# Substitutions in an antibody Fv against a Xanthomonadales hydrolase

The target is an ADP-ribosyl-(dinitrogen reductase) hydrolase from Xanthomonadales, possibly a single domain of it.

Target sequence: MDNIKISKATLDKLKSKHDLTEKDVFEAIANRSGHLLRDTREKHRTDPPTMWFVAYTNHRRLIKVCVMQRDDGIHVKTAYDANETEIIIYRVHGKPTDF

Starting Fv: VH: QVQLPESGPRLVKPSETLSLTCSVSGESISSGVLLLTWIRQHPGKGLEWIGNIYNIGYIAYSPSLKTRLTISIDTSKNQFYLRLNSATAADTAVYYCARVELKVIDPSQLSVESSVWGQGTTVTVSS VL: DIVMTQSPLSLPVTPGEPASISCRSSQSLNEEPENKSLDWYLQKPGQSPQLLIYLVSNRLSGVPDRFSGSGSGTYFTLKISRVEAEDVGVYYCMQRDHFPPTFGQGTKVEIK

Structure prediction before any mutation:
Amino acid sequence: MDNIKISKATLDKLKSKHDLTEKDVFEAIANRSGHLLRDTREKHRTDPPTMWFVAYTNHRRLIKVCVMQRDDGIHVKTAYDANETEIIIYRVHGKPTDF
Amino acid sequence: QVQLPESGPRLVKPSETLSLTCSVSGESISSGVLLLTWIRQHPGKGLEWIGNIYNIGYIAYSPSLKTRLTISIDTSKNQFYLRLNSATAADTAVYYCARVELKVIDPSQLSVESSVWGQGTTVTVSS
Amino acid sequence: DIVMTQSPLSLPVTPGEPASISCRSSQSLNEEPENKSLDWYLQKPGQSPQLLIYLVSNRLSGVPDRFSGSGSGTYFTLKISRVEAEDVGVYYCMQRDHFPPTFGQGTKVEIK
């Protein structure tokens, strides 16, 4: 498992806006069964690119996780409950094996 | 031309099961990425979402109906179904089915290619 | 559940004039643009609902370009640049961003 970094500001946002903990995010990362997908939207282009996936927490909560790969590790940018549109996109391109 | 006739009993007794069939003619429901949905409209009121089933295997139910609700698909008959157990007068409504064809554009985007609705069927739950 | 509140509830119009319908969510929809699952439907008198706009601003094929959608956060708008007689009916917004999907209460558009 590579070095995973989540800033204090990000954790505070995840808790206050999405009722998600650091543990929830680590569980989703560990449980990921599909590919990382690149965010290809024009106004979301970044360097390095933002990648995303959808996975279950250990309590069967299905969340989307957005990350950036940097020299010092994988930075979690946000996470929240995946909506139906995101779930369908991820099933088609991410090809998860557990949903 | 794709059409979605709904069928099922128009009168249902309280406590019995409300069962509806949406038959899809003109195109297969086994190919592509399809959203198959049920929505209802109570007399004189707005729209209420009931549930979704996708031909690729995802299902979601309205939480208020979930304990009584089953939505299913039979691709060999080109049909999908609504089953609502333990009907009450509160389930009296016009029920609509719909078929939404989706296209997933690159890894970040989705578009709606078509959206076709049934004509609706009125179901009355009454003694 | 997210409550979607439409304004106005009744909108009398004169053909040829613009119309605007707003829809406000009780919580902010997702900040990411592609994740804003906010749709607009029209139910013409005696007919089934029909999809007009999906994902805030995308017109379904066959919907006239006089219809446009916009918005973000908690506030979303459907605009009709020049109302035609065939545009009468009840307009609904629907969010699918936070489970479960929920509709607004409807806006009845009718000719003065």

Heavy-chain residues carry the prefix H: and light-chain residues L:, while unprefixed residues belong to the target. Numbering is sequential along each chain. All structures and binding changes here are computed, and none is measured at the bench.

The site centres on a helix running from E84 to H93, flanked by N83, a strand bearing Y80 and the loop from L37 to R41. At the start, CDR-H2 meets E84, I87, I88 and R91, and CDR-H3 spans the helix and the loop. The light chain lies around R41, Y80 and N83 to E86.

## H:S108N and L:E34P

With H:S108N and L:E34P introduced, predicted affinity holds steady. In CDR-H3, asparagine keeps serine's hydrogen bonds to T40 and the R38 backbone, trading the one to the T40 backbone for one to W52. In CDR-L1, proline gives up the salt bridge to R41. The starting design remains the running best.

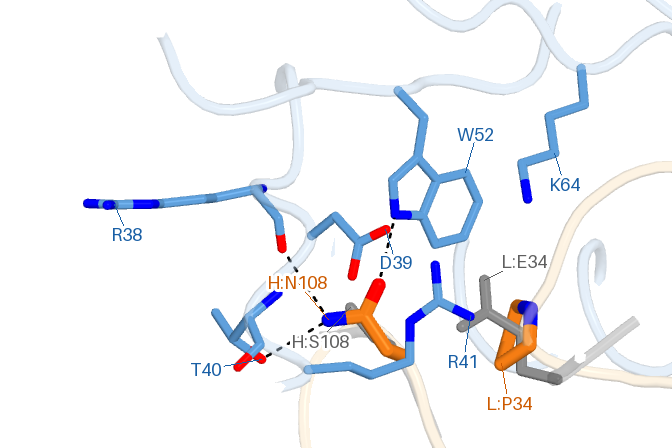
H:S108N and L:E34P near R38, T40, R41 and W52, with old side chains gray, new ones orange and target residues blue. Only one of the repeated predictions is pictured each time, with dashes for its possible hydrogen bonds; some don't hold up in repeat predictions, and the text doesn't count them.

## H:I105P and L:S37D

The pair H:I105P and L:S37D is predicted to spare affinity. Proline brushes H93, where isoleucine had no lasting contact. Aspartate preserves serine's hydrogen bond to T85 and also reaches its backbone, but the extra bonding brings no net gain.

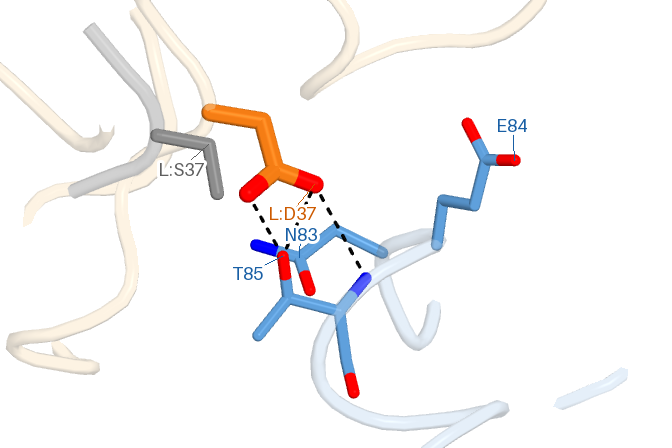
L:S37D beside N83, E84 and T85.

## H:N52R and L:N35L

Should H:N52R and L:N35L be made, recognition is expected to deteriorate. Arginine turns the hydrogen bond to E84 into a salt bridge, while leucine cannot keep asparagine's hydrogen bond to E86. That loss or the bulk of arginine may outweigh the new charge pair.

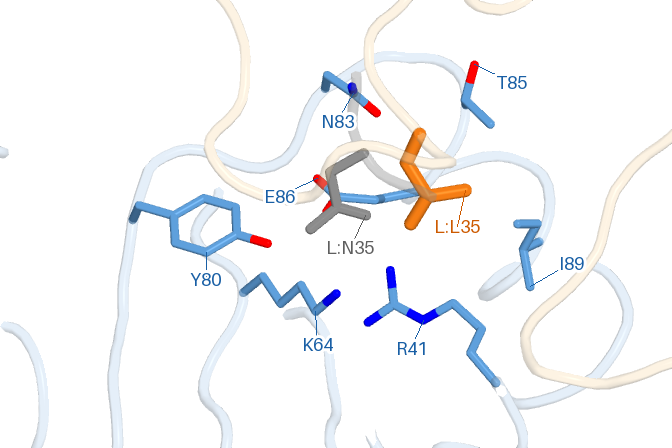
L:N35L among N83, T85, E86 and I89.

## H:I56Y

The binder bearing H:I56Y is predicted to engage the target far less tightly than the running best. Isoleucine rests against I88, with its backbone hydrogen-bonded to R91. With tyrosine the complex cannot be placed reliably, suggesting that the ring is too large for this part of CDR-H2.

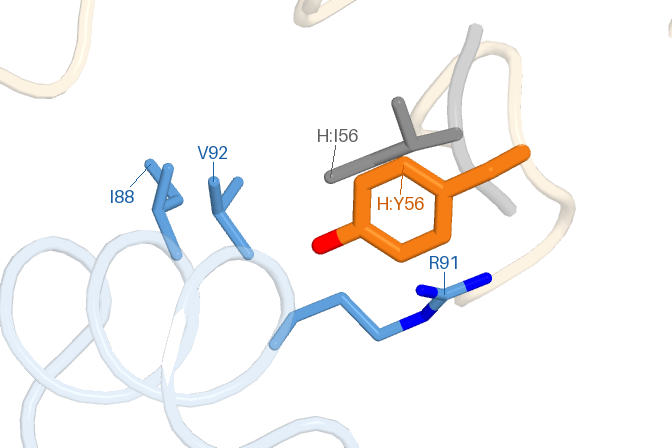
H:I56Y near I88, R91 and V92.

## H:V104Q and L:P33Q

With H:V104Q and L:P33Q in place, modelled affinity stays level. Valine touches I89, V92 and H93, but glutamine retains only V92. The light-chain glutamine leaves proline's neighbours K43 and H44 for Y80 and hydrogen bonds with N83 and E86. Gain and loss may cancel.

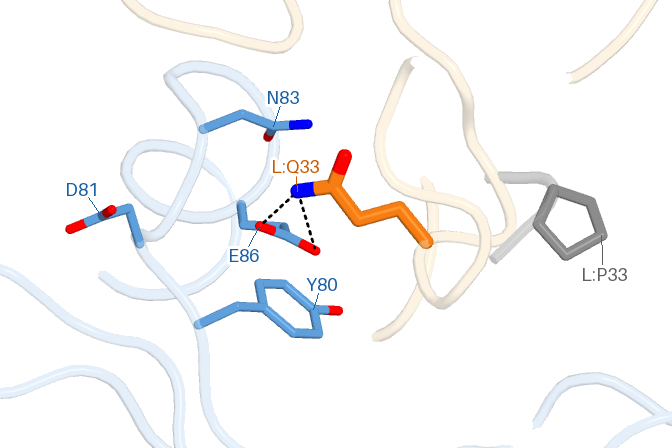
L:P33Q near Y80, N83 and E86, with the old binder laid onto the new pose.

## L:E34P

On its own, L:E34P leaves predicted affinity intact. The salt bridge to R41 disappears, and proline settles against T85, E86 and I89. The charge pair therefore looks dispensable.

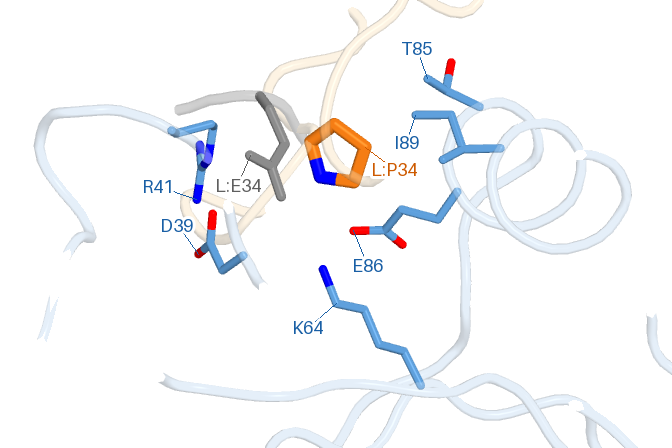
L:E34P with R41, T85, E86 and I89.

## H:Y58V and H:P107K

Should H:Y58V and H:P107K be made, computed recognition declines. Tyrosine covers E84, I87 and I88, whereas the shorter valine only grazes I88 and R91. Lysine keeps proline's contact with L37 and adds H93. Lost aromatic cover is a plausible cause, though the lysine may contribute.

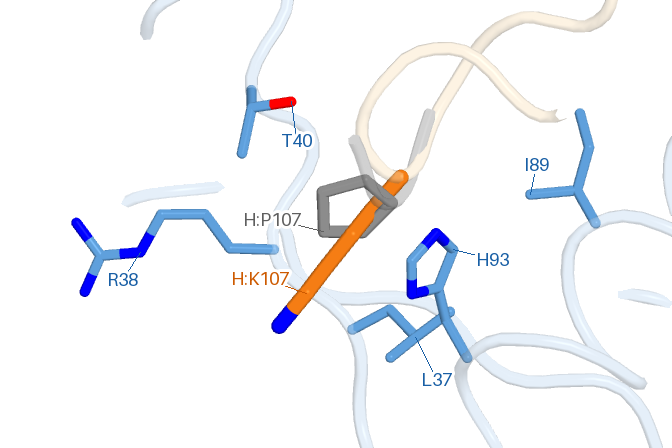
H:P107K near L37, T40 and H93.

## L:E34P and L:N35Y

The binder bearing L:E34P and L:N35Y is modelled to engage as tightly as the running best. Proline touches R41 without a salt bridge. Tyrosine exchanges asparagine's hydrogen bonds to N83 and E86 for contact with T85 and I89, so this position appears to have room for a ring.

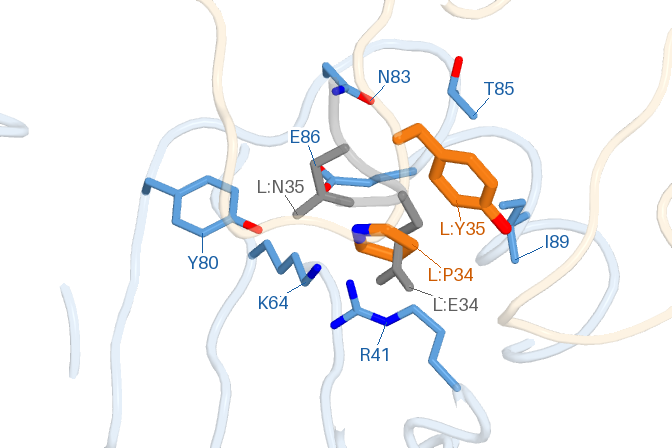
L:N35Y and L:E34P among R41, N83, T85, E86 and I89.

## H:Y58Q and H:V104I

With H:Y58Q and H:V104I introduced, predicted affinity falls. Isoleucine adds I88 to valine's contacts, but glutamine only skims the surface that tyrosine covered, and H:N52 loses its hydrogen bond to E84. Both variants lacking H:Y58 fare worse, which implicates the ring without isolating it.

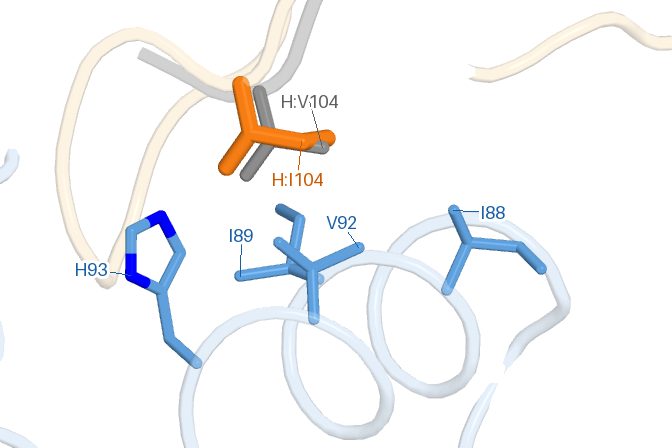
H:V104I against I88, I89, V92 and H93.

## H:I105P

Alone, H:I105P is computed to spare affinity. Proline again brushes H93, which gains a backbone hydrogen bond from H:V104 and contact with H:P107. The bond between H:D106 and T40 is lost, as is the contact of H:I56 with I88, perhaps offsetting those gains.

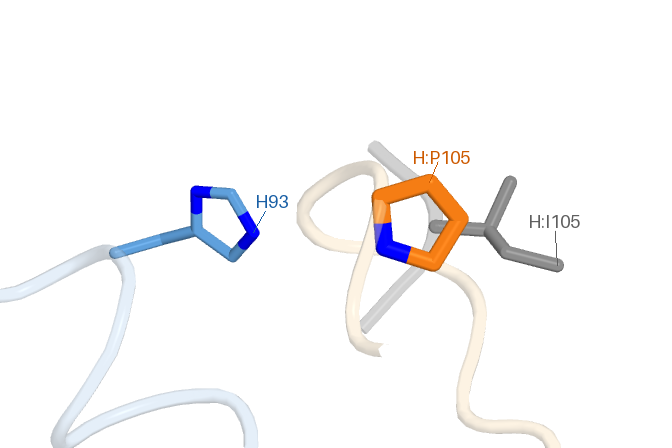
H:I105P beside H93.

## H:N52A

Should H:N52A be made, recognition is predicted to deteriorate sharply. Alanine has no amide to hydrogen-bond with E84, and no dependable binding arrangement emerges. This single substitution suggests that the asparagine anchors CDR-H2.

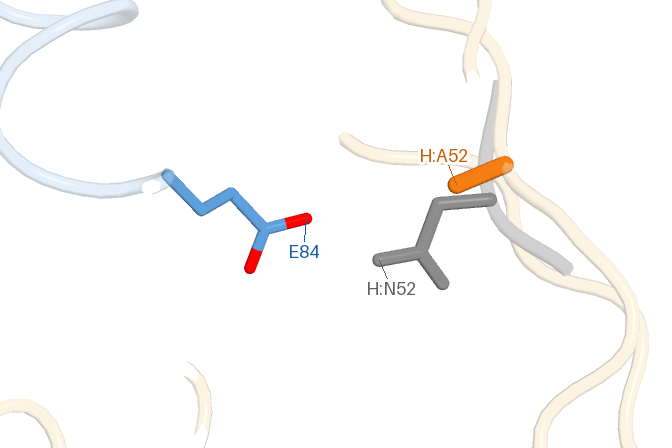
H:N52A near E84.

## H:I105P and L:P101A

The binder bearing H:I105P and L:P101A is predicted to engage more tightly than the running best. The contacts around H93 recur, and L:E32 leaves the like-charged D39 for a salt bridge with K13. Position L:101, in CDR-L3, has no lasting target contact as either residue.

Since H:I105P alone is neutral, the alanine seems to matter, by itself or in combination. It may relax the loop, but the contacts do not settle this. Both substitutions enter the running best.

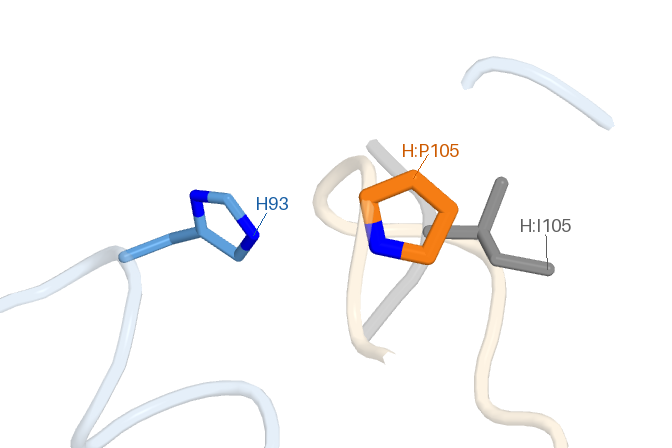
H:I105P next to H93, in the variant that also carries L:P101A.

## H:L102E and H:V104R

With H:L102E and H:V104R introduced, modelled affinity drops steeply, and the complex has no trustworthy geometry. Leucine had grazed I88, and valine had rested on I89 and V92. Charges probably suit this nonpolar face poorly, although either substitution could be responsible.

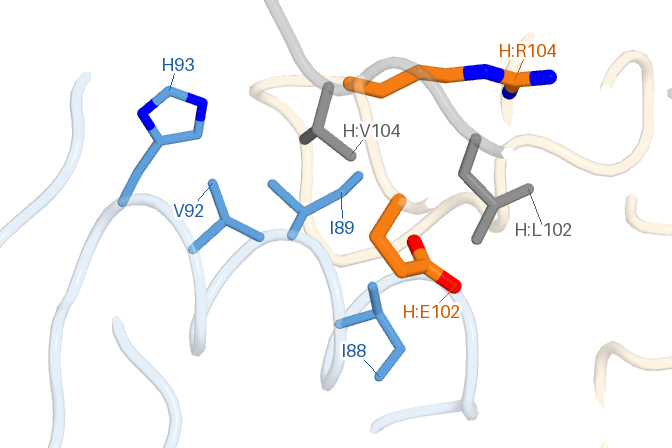
H:V104R and H:L102E near I88, I89, V92 and H93, with the variant laid onto the earlier design's pose.

## H:G57K and L:E34N

Together, H:G57K and L:E34N are expected to preserve affinity. Lysine, like glycine, only skims R91. Asparagine lies against R41, which glutamate hardly reaches in the running best. Neither position looks demanding.

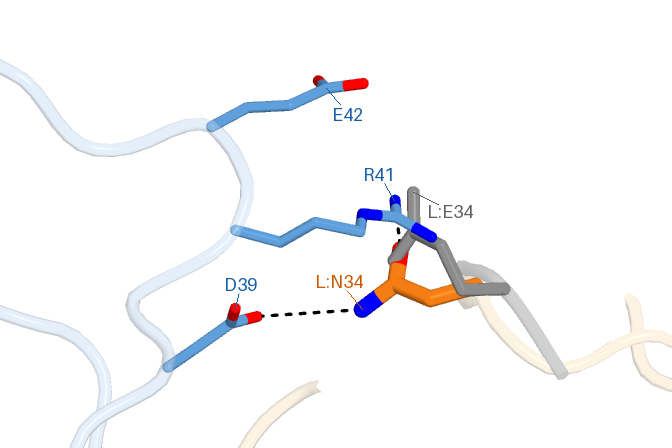
L:E34N near D39, R41 and E42.

## H:S108T and L:S37R

Should H:S108T and L:S37R be made, predicted recognition worsens. Threonine keeps its hydroxyl yet loses serine's hydrogen bonds to T40, perhaps because branching restricts its orientation. Arginine still bonds to T85 and adds N83, but H:N52 loses E84. The cost cannot be assigned to either substitution alone.

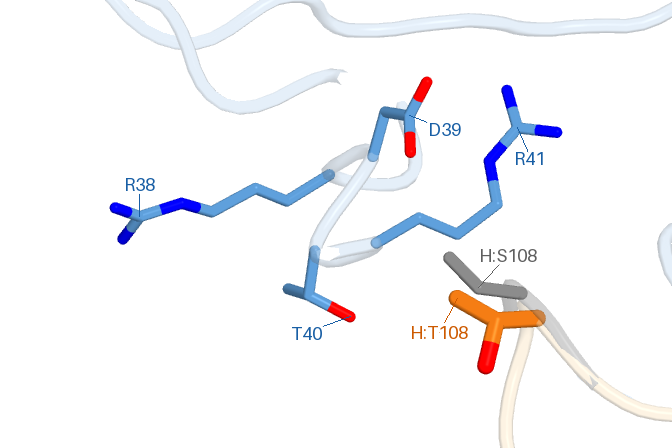
H:S108T beside R38, D39, T40 and R41.

## L:P33S

The binder bearing L:P33S is computed to engage more tightly than the running best. Proline only brushes Y80, while serine sits against it and hydrogen-bonds to E86. Neighbouring L:E32 gains a bond to H18, and H:D106 recovers T40.

A hydrogen-bond donor and a freer backbone probably help CDR-L1 settle. Glutamine also reached E86 without a net gain, but in an earlier background and alongside H:V104Q. Serine is carried forward.

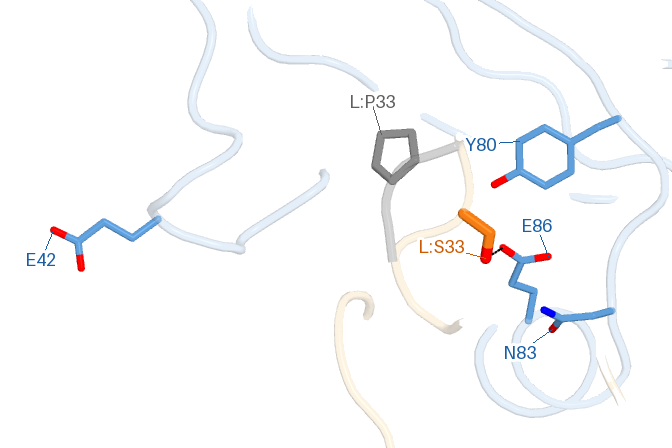
L:P33S with Y80, N83 and E86.

## H:L110F and L:N35F

With H:L110F and L:N35F introduced, predicted affinity rises. The heavy-chain ring takes over leucine's contacts with T85 and I89. The light-chain ring keeps the backbone hydrogen bond to N83 and extends from T85 to I89.

Fuller burial of this patch may explain the gain. However, tyrosine at L:35 touched the same residues without benefit, and neither phenylalanine is tested alone. Both are carried forward.

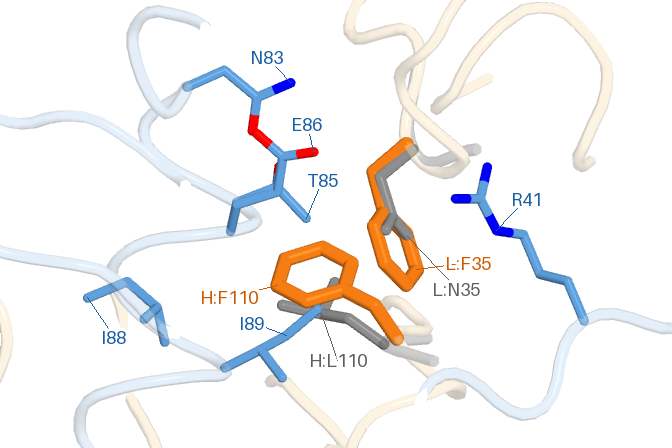
L:N35F and H:L110F around N83, T85, E86 and I89.

## The final design

The best design overall carries H:I105P, H:L110F, L:P33S, L:N35F and L:P101A. It is predicted to bind far better than the start, with a confidently modelled interface.

Final Fv: VH: QVQLPESGPRLVKPSETLSLTCSVSGESISSGVLLLTWIRQHPGKGLEWIGNIYNIGYIAYSPSLKTRLTISIDTSKNQFYLRLNSATAADTAVYYCARVELKVPDPSQFSVESSVWGQGTTVTVSS VL: DIVMTQSPLSLPVTPGEPASISCRSSQSLNEESEFKSLDWYLQKPGQSPQLLIYLVSNRLSGVPDRFSGSGSGTYFTLKISRVEAEDVGVYYCMQRDHFPATFGQGTKVEIK

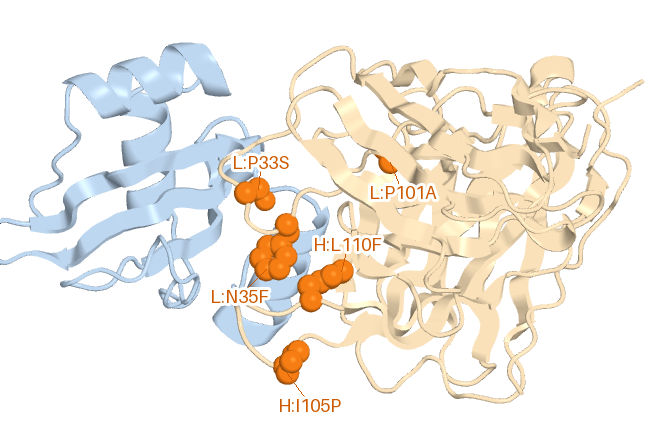
The final complex, with the target pale blue, the binder pale orange and the side chains that differ from the start as orange spheres.

## What this target wants

The predictions favor a CDR-H2 fitted closely to the helix: asparagine at H:52 bonding to E84 alongside H:Y54, isoleucine at H:56, and tyrosine at H:58 over I87 and I88. They favor nonpolar cover for T85 and I89, supplied by phenylalanines at H:110 and L:35, with H:V104 also on I89.

Around the rim, they favor small polar side chains at L:33 for E86, at H:108 for T40 and at L:37 for T85. Proline at H:105 and alanine at L:101 help as a pair, while L:34 is tolerant.

The clearest things to avoid are alanine at H:52, tyrosine at H:56, and charges introduced together at H:102 and H:104. Replacing H:Y58 with something smaller also looks costly, and an added salt bridge or hydrogen bond does not by itself secure a predicted gain.